# A nanobody against flavodoxin, swap by swap

The starting design is a 116-residue nanobody (VHH) that sits across several surface loops of a flavodoxin from Coriobacteriia.

Target sequence: MSKVAIVYWSGTGNTEAMADLFEEGVTNAGGEASLIQCSNFSSSDVSDYDAFAFGCPAMGDEELEDTEFEPMYDEVEPALDGKKVVLFGSYDWNNGEWMEYWEQRAEEAGVNVVGTVIAKDYPDDEAAEQCKQAAASLV

Starting binder sequence: QLQLVESGGGLVQAGGSLRLSCTASGSTYKMGWFRQGPGKEREFVAYILVKNGRTYYADSVKGRFTISRDNAKNTLYLQMNSLKSEDTAVYYCAARVSEYTRETVWGKGTRVTVSS

Predicted complex (target, then binder):
Amino acid sequence: MSKVAIVYWSGTGNTEAMADLFEEGVTNAGGEASLIQCSNFSSSDVSDYDAFAFGCPAMGDEELEDTEFEPMYDEVEPALDGKKVVLFGSYDWNNGEWMEYWEQRAEEAGVNVVGTVIAKDYPDDEAAEQCKQAAASLV
Amino acid sequence: QLQLVESGGGLVQAGGSLRLSCTASGSTYKMGWFRQGPGKEREFVAYILVKNGRTYYADSVKGRFTISRDNAKNTLYLQMNSLKSEDTAVYYCAARVSEYTRETVWGKGTRVTVSS
Repeated sequence: MSKVAIVYWSGTGNTEAMADLFEEGVTNAGGEASLIQCSNFSSSDVSDYDAFAFGCPAMGDEELEDTEFEPMYDEVEPALDGKKVVLFGSYDWNNGEWMEYWEQRAEEAGVNVVGTVIAKDYPDDEAAEQCKQAAASLV
Repeated sequence: QLQLVESGGGLVQAGGSLRLSCTASGSTYKMGWFRQGPGKEREFVAYILVKNGRTYYADSVKGRFTISRDNAKNTLYLQMNSLKSEDTAVYYCAARVSEYTRETVWGKGTRVTVSS
């Protein structure tokens, strides 16, 4: 049974709603999901899991959230070499540019990014289905 | 409770310029401009972050429009140059109060008509 860590930060709850959909998608695919807020995850936890979903909304600078998520992710990213990863998050006024930059940095670090899912504001039915399908790809 | 008041709209010939203004009644996290053309949905134009002044633009206006803010006056500007008929729309000032709020506060809009 694939063990999947779903590690996230959320301010308004939109990215948290996506994380819940990822948990559902992993479970429906026959995997074991762990839903983890980023403050409770570190590089020492990486070896406990087979695959990962990381969630962070577009913050105002089109960057990752810088007080909790990015410090965790900077520590963890080097340990993700060879691991299957999906990146997800919500945005509001932009076109998802933060996800483009995030995917690029992850790939340059050797992370096996197998998908990205973005949602404008609260995830609609289409974005919800994309979350579940991307989650299934991690099993 | 936050109020946004736009001004500066009008009629202008293609190739011309206009400057829109929006005054906010209180603190904001980010401010921006959206527009709604005839028979179209409201679309993003540009925004600015209050904290550091960083800006973002829709591709359709990049290089022609400049967003800026006067922090002392709580006033947002949109300098629109090289105007095209496609820029005809009602322009809405928008704001978010904090990074933790979901609600966008909207102004009532100011009309821009670009004649050929």

All structures and binding effects here are computed estimates, with no experimental test behind them. Residues are numbered sequentially along each chain, not by an antibody scheme.

The binder surrounds the target's W93 with K30, F34, F44, Y47, A94 and R96, while K30 and R96 also form salt bridges with the target's D92. Binder residues Y29, Y47, L49, N52, R54, Y56 and E99 line an acidic target loop that runs from M59 through D66. Off to one side, the binder's Y100 and R102 meet the target's W9 and T12.

Each mutant is made from, and compared with, the best design so far, called the working design.

## Along the acidic loop

The first mutant combines K30R, L49W and Y56P. K30 contacts the target's D92 and W93, L49 lies against its G60 and D61, and Y56 rests on its E62. Predicted affinity falls, so the starting design stays. The mutant's placement is too uncertain to show new contacts. Extra bulk at 49 or a backbone-restricting proline at 56 could be responsible.

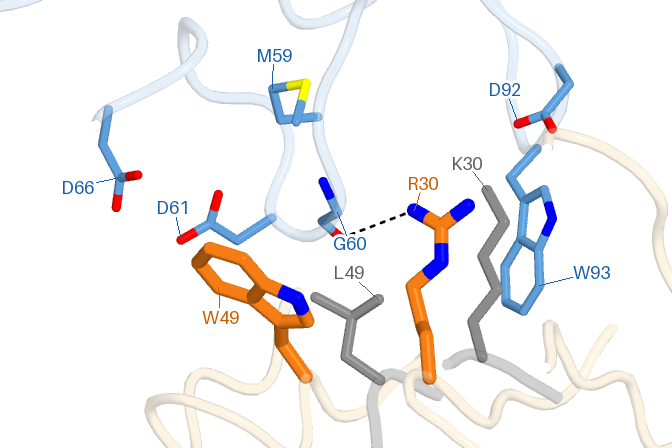
K30R and L49W are shown near target G60, D61, D92 and W93, with old side chains in gray, new ones in orange and target residues in blue. These views use one predicted model apiece and draw its polar contacts as dashes; the description keeps to bonds found in a majority of the models.

Next come N52K and E99R. N52 hydrogen-bonds to the target's D61, and E99 leans on its M59. Predicted affinity rises sharply, and this mutant becomes the working design. K52 forms salt bridges with target E63 and D66, while R99 keeps M59, reaches W9 and pairs with E65. The binder's Y56 also settles against the loop, though Y29 loses its hydrogen bond there. Charge complementarity is the likely explanation: together, the swaps remove an acid and add bases beside a cluster of carboxylates.

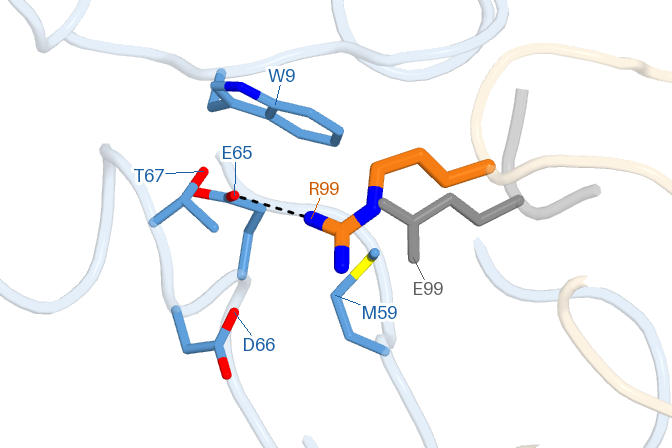
E99R is shown with target W9, M59, E65 and D66.

K52T and R99K revisit those positions, where K52 pairs with target E63 and D66, and R99 touches target W9, M59 and E65. The result is a steep fall in predicted affinity, and neither swap is kept. T52 finds no stable partner. K99 holds M59 and pairs with D66, but gives up W9 and E65. Threonine probably lacks the necessary reach and charge, and lysine may be a poor substitute for arginine's broad, flat tip.

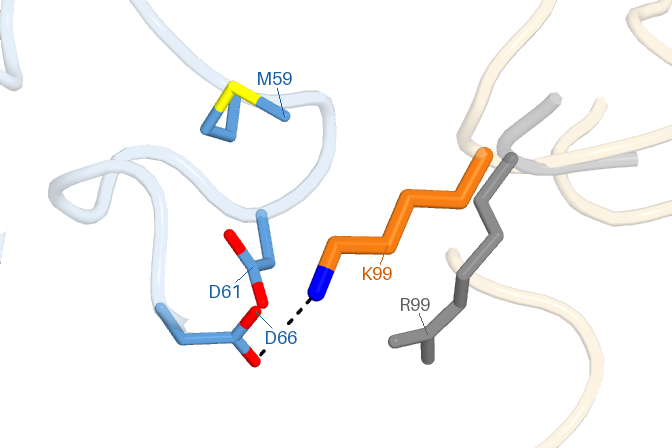
R99K appears beside target M59, D61 and D66, with the old binder superimposed on the new pose.

Another mutant pairs Y29F with T104D. In the working design, Y29 only grazes the target's M59, while T104 lies against its W93 and hydrogen-bonds to it. Predicted affinity falls a long way, and the working design stands. The binder shifts: F29 meets target G60 and D61, D104 retains the W93 contacts, and K52 loses target D66. Adding negative charge against an acidic target may be costly, although the swaps are not separated here.

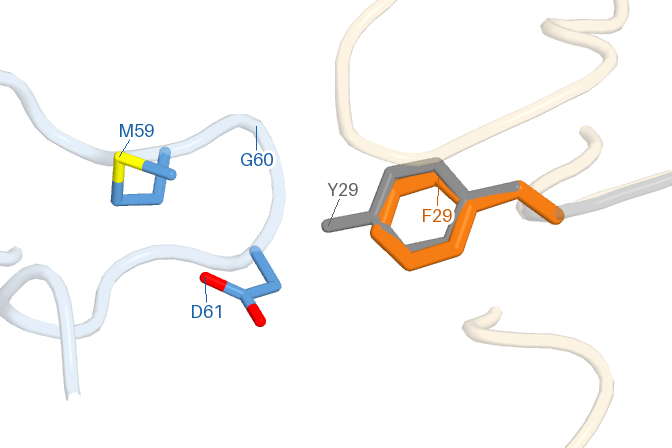
Y29F is drawn with target M59, G60 and D61, with the old binder overlaid on the new pose.

R54Y, Y56R and A95L are tried together. R54 forms a salt bridge with the target's E63, Y56 lies along its G60 to E62, and A95 skims its W93. With these swaps predicted affinity falls, and they are dropped. Y54 hydrogen-bonds to target D61, R56 pairs with D61 and E97, and L95 remains peripheral. The new salt bridges apparently do not repay the lost E63 pairing and tyrosine packing, so an acidic surface need not reward every arginine.

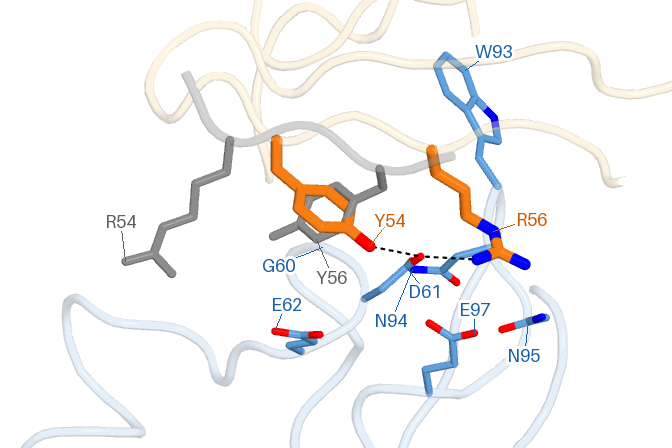
Y56R and R54Y are shown among target D61, E62, N94 and E97.

The next mutant carries L49G, R54H and T101S. L49 now only brushes target M59 and G60, R54 pairs with target E63, and T101 hardly reaches target T12. Predicted affinity rises, and all three swaps enter the working design. H54 rests on target D61, with hydrogen bonds involving the backbone of each, while G49 and S101 make little contact. The binder's Y29 regains its bond to the target's G60 backbone, and Y47 moves its bonding from D61 to E62, although K52 loses D66. Removing the leucine may give the loop room to fit against the binder's main chain.

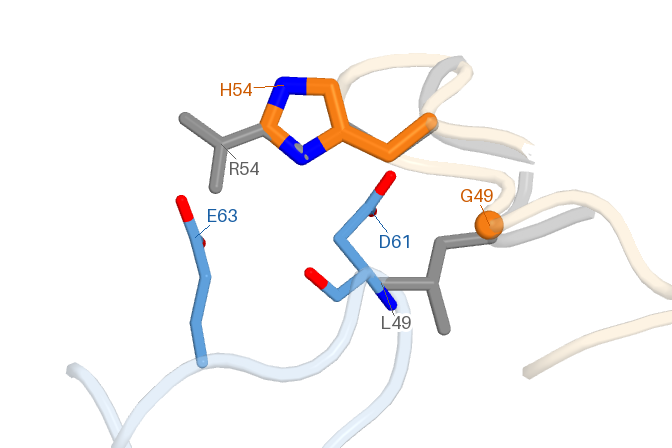
R54H and L49G appear with target D61 and E63, with the old binder aligned to the new pose.

## Around the target's D92 and W93

K30R, Y47R and T104I all alter neighbors of the target's W93. K30 and Y47 press against it while bonding to target D92 and E62, respectively, and T104 now touches it only lightly. Predicted affinity falls heavily, leaving the working design unchanged. No reliable pose emerges, so contacts cannot explain the loss. One possibility is that the arginines disturb the fit around the tryptophan.

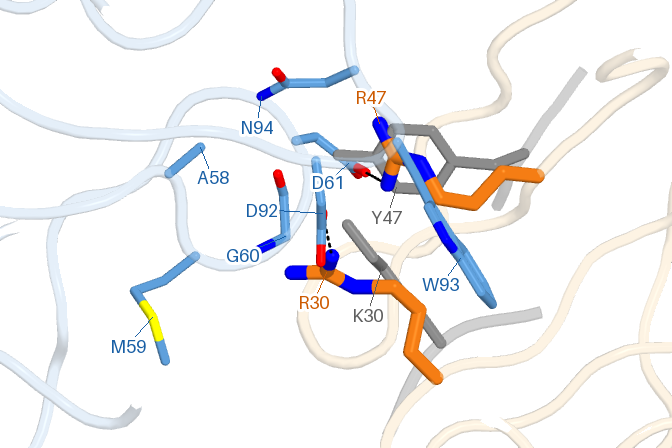
Y47R and K30R are shown near target G60, D61, D92 and W93.

In the following mutant, the swaps are Y29D, K30F and R96Q. Y29 contacts the target's M59 and G60 backbone, while K30 and R96 each pair with its D92 and flank its W93. A large fall in predicted affinity rules the set out. D29 has no lasting contact. F30 and Q96 still touch W93, and Q96 hydrogen-bonds to D92, but the salt bridges are gone. This suggests that packing cannot replace charge pairing here, and the added acid may compound the loss.

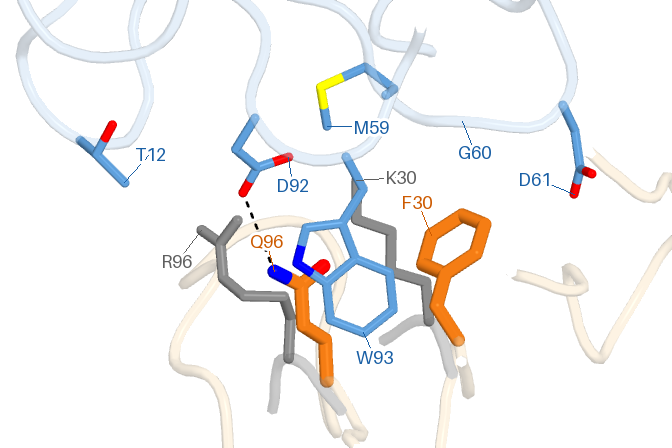
K30F and R96Q are drawn with target M59, G60, D92 and W93.

M31F, Y56R and R96H come next. M31 is at the fringe of target W93, and R96 contacts both D92 and W93. Y56 bonds to the target's D61 backbone and spreads over its D61, E62, E97 and Y101. Predicted affinity falls markedly, and the working design holds. F31 stays peripheral, R56 merely grazes target N94 and E97, and H96 keeps W93 but loses D92. Likely costs are the missing tyrosine surface and a histidine that is shorter than arginine and mostly uncharged.

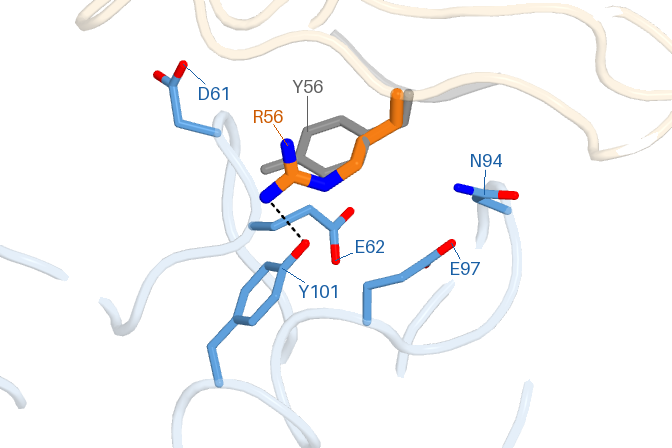
Y56R is shown with target D61, E62, N94, E97 and Y101.

## The binder turn facing the target's D61

G49I and K52T change a glycine that scarcely meets the target's D61 and a lysine that bonds to D61 through its backbone while pairing with target E63. Predicted affinity falls substantially, and both are discarded. I49 lies against target G60 and D61, but T52 makes almost no contact, and the binder's Y47 loses part of its hold on E62. Both mutants containing K52T fare badly, which points to the value of this lysine, though neither tests it alone.

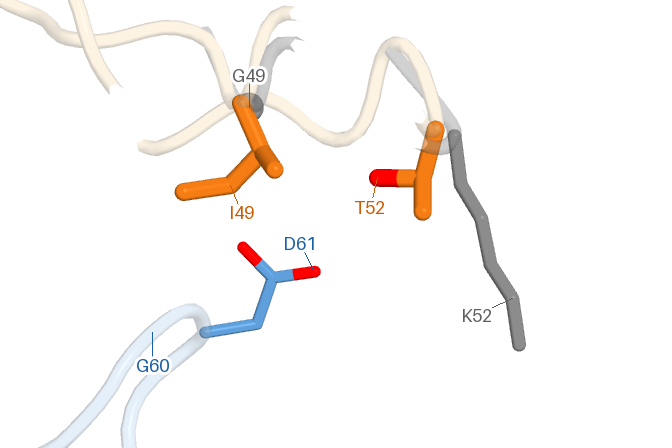
K52T and G49I appear beside target G60 and D61, with the old binder superimposed on the new pose.

Y29F returns, now with H54R. Y29 touches the target's M59 and bonds to its G60 backbone, while H54 bonds to its D61. Predicted affinity is essentially unchanged, so the working design is retained. F29 keeps the packing without the hydrogen bond. R54 keeps a backbone bond to D61 and adds a salt bridge with target E63. Either both swaps are tolerated or their effects cancel. This also casts suspicion on T104D in the earlier Y29F mutant, although the background differs.

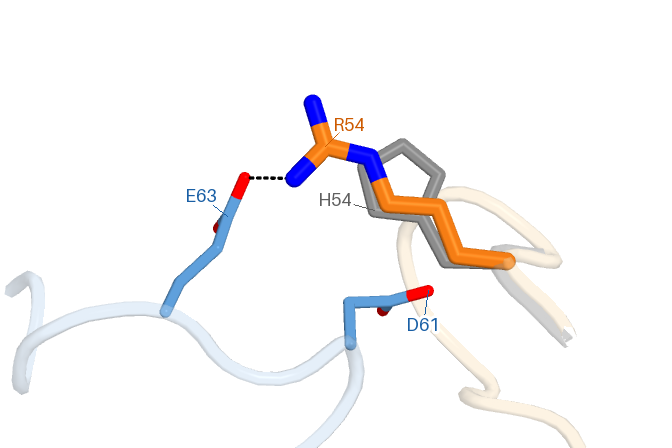
H54R is drawn with target D61 and E63.

The next set is K30L, Y47I and Y56N. On the target, K30 engages D92 and W93, Y47 engages E62 and W93, and Y56 stretches from D61 and E62 to the helix residues E97 and Y101. Predicted affinity falls far below that of the working design, which stays. L30 and I47 still touch W93, but their predecessors' polar bonds disappear, and N56 holds only E97. New salt bridges elsewhere, to target E70 and D121, do not rescue the mutant. The original residues probably help by combining packing with specific polar contacts.

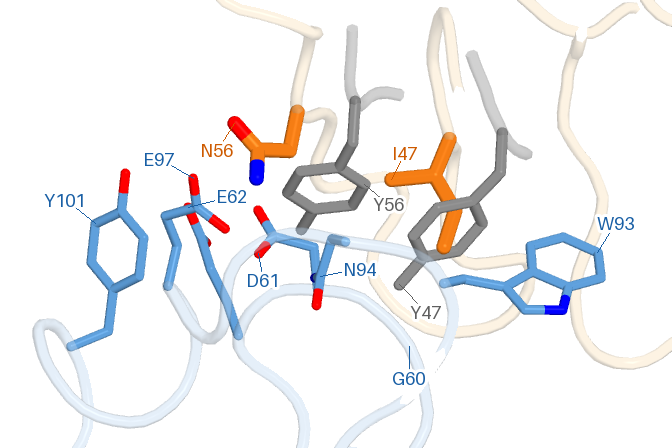
Y56N and Y47I are shown among target D61, E62, W93, E97 and Y101.

G49Y and H54K replace the glycine that skims target D61 and the histidine bonded to it. There is a pronounced fall in predicted affinity, and the pair is set aside. Y49 hydrogen-bonds to the target backbone at M59 and G60, and K54 pairs with E62 and E63. However, position 54 lets go of D61, the binder's Y29 loses its G60 bond, and its F44 comes away from W93. Attractive new contacts seem to displace a better overall arrangement, perhaps because tyrosine crowds the space at 49.

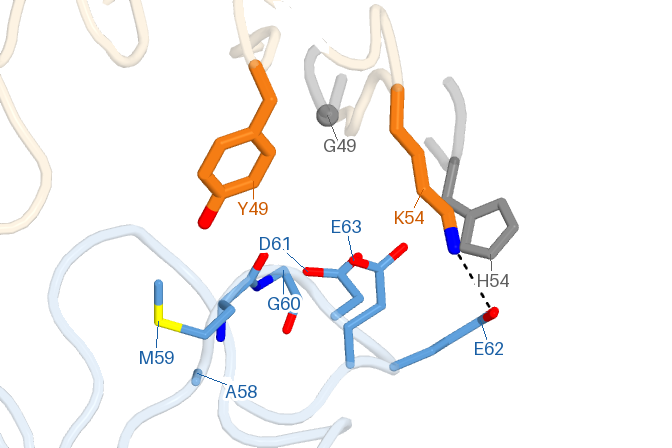
H54K and G49Y are drawn along target A58 to E63.

## From the target's W93 out to T12

Y47H, Y56R and R96W alter residues spanning the site. On the target, Y47 touches E62 and W93, Y56 links the acidic loop to the nearby helix, and R96 holds D92 and W93. Predicted affinity falls greatly, and none of the swaps is carried forward. The mutant cannot be placed with confidence, so its contacts are unknown. Losing both tyrosines and a positive partner for D92 is a plausible cause.

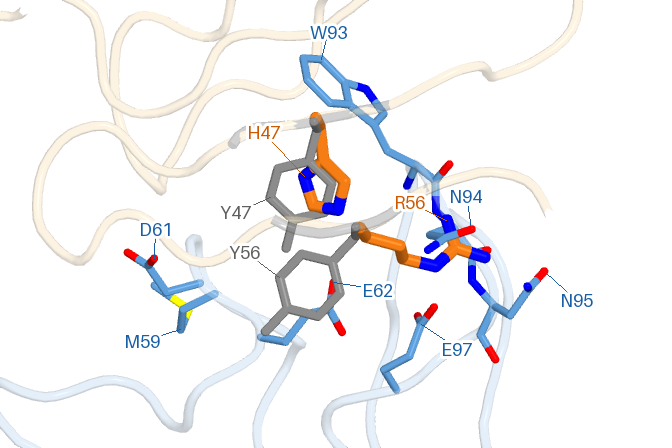
Y56R and Y47H appear near target D61, E62, W93 and E97, with the mutant overlaid on the earlier design's pose.

M31I and R102L change a methionine that only brushes target W93 and an arginine that rests on target T12 and bonds to its backbone. Predicted affinity rises, and the mutant becomes the working design. I31 remains marginal to W93, while L102 keeps the T12 packing without the hydrogen bond. These contacts do not explain the gain. Leucine may be cheaper to immobilize and strip of water than arginine, or isoleucine may improve the binder's internal packing.

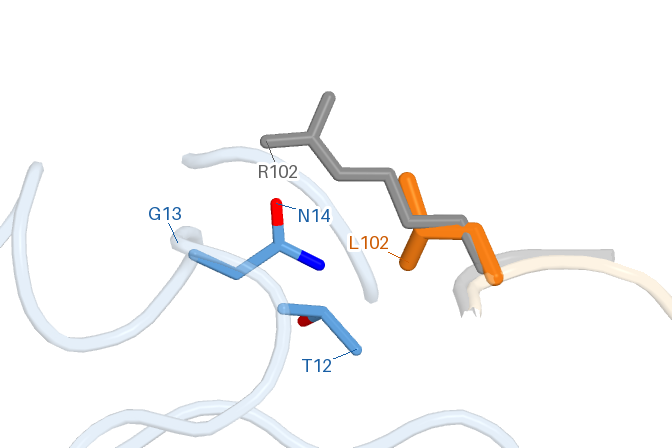
R102L is shown with target T12, G13 and N14.

## The whole interface

The best design overall carries M31I, L49G, N52K, R54H, E99R, T101S and R102L. Its predicted affinity is far above that of the start, and its interface is modeled with confidence.

Final binder sequence: QLQLVESGGGLVQAGGSLRLSCTASGSTYKIGWFRQGPGKEREFVAYIGVKKGHTYYADSVKGRFTISRDNAKNTLYLQMNSLKSEDTAVYYCAARVSRYSLETVWGKGTRVTVSS

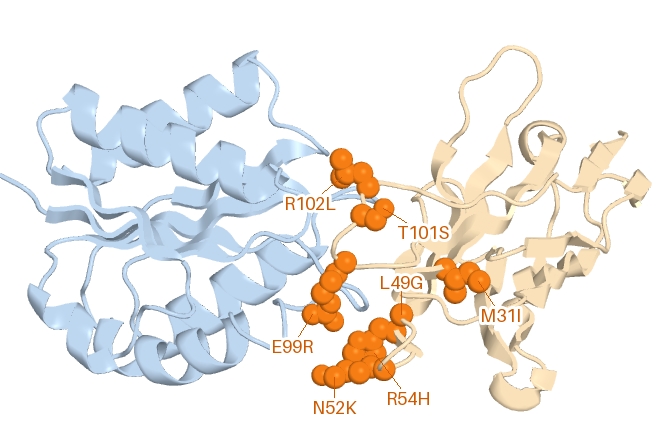
The final complex is shown with the target in pale blue, the binder in pale orange and the side chains that differ from the start as orange spheres.

Because every mutant combines swaps, preferences at single positions remain inferences. The predictions favor enclosing the target's W93 with the binder's aromatic F34, F44 and Y47 and small A94, while K30 and R96 pair with target D92. They favor tyrosines at binder positions 47 and 56, where a ring can pack and a hydroxyl can bond to the acidic loop.

Along that loop, the predictions favor long, positive side chains. The binder's K51 and K52 reach target E63, K51 also reaches D66, and R99 pairs with E65 and D66 while lying against W9 and M59. Glycine at binder position 49 appears to leave room for the backbone of residues 51 to 54 to hold target D61. There is more latitude at 29 and 54, where phenylalanine and arginine are tolerated together. At the edge, packing seems sufficient, with binder Y100 on target W9 and L102 on T12.

The predictions argue against adding acids to the binder's contact face, putting bulk at 49, shortening K52, removing the charged partners of target D92, or trading Y47 and Y56 for extra positive charge.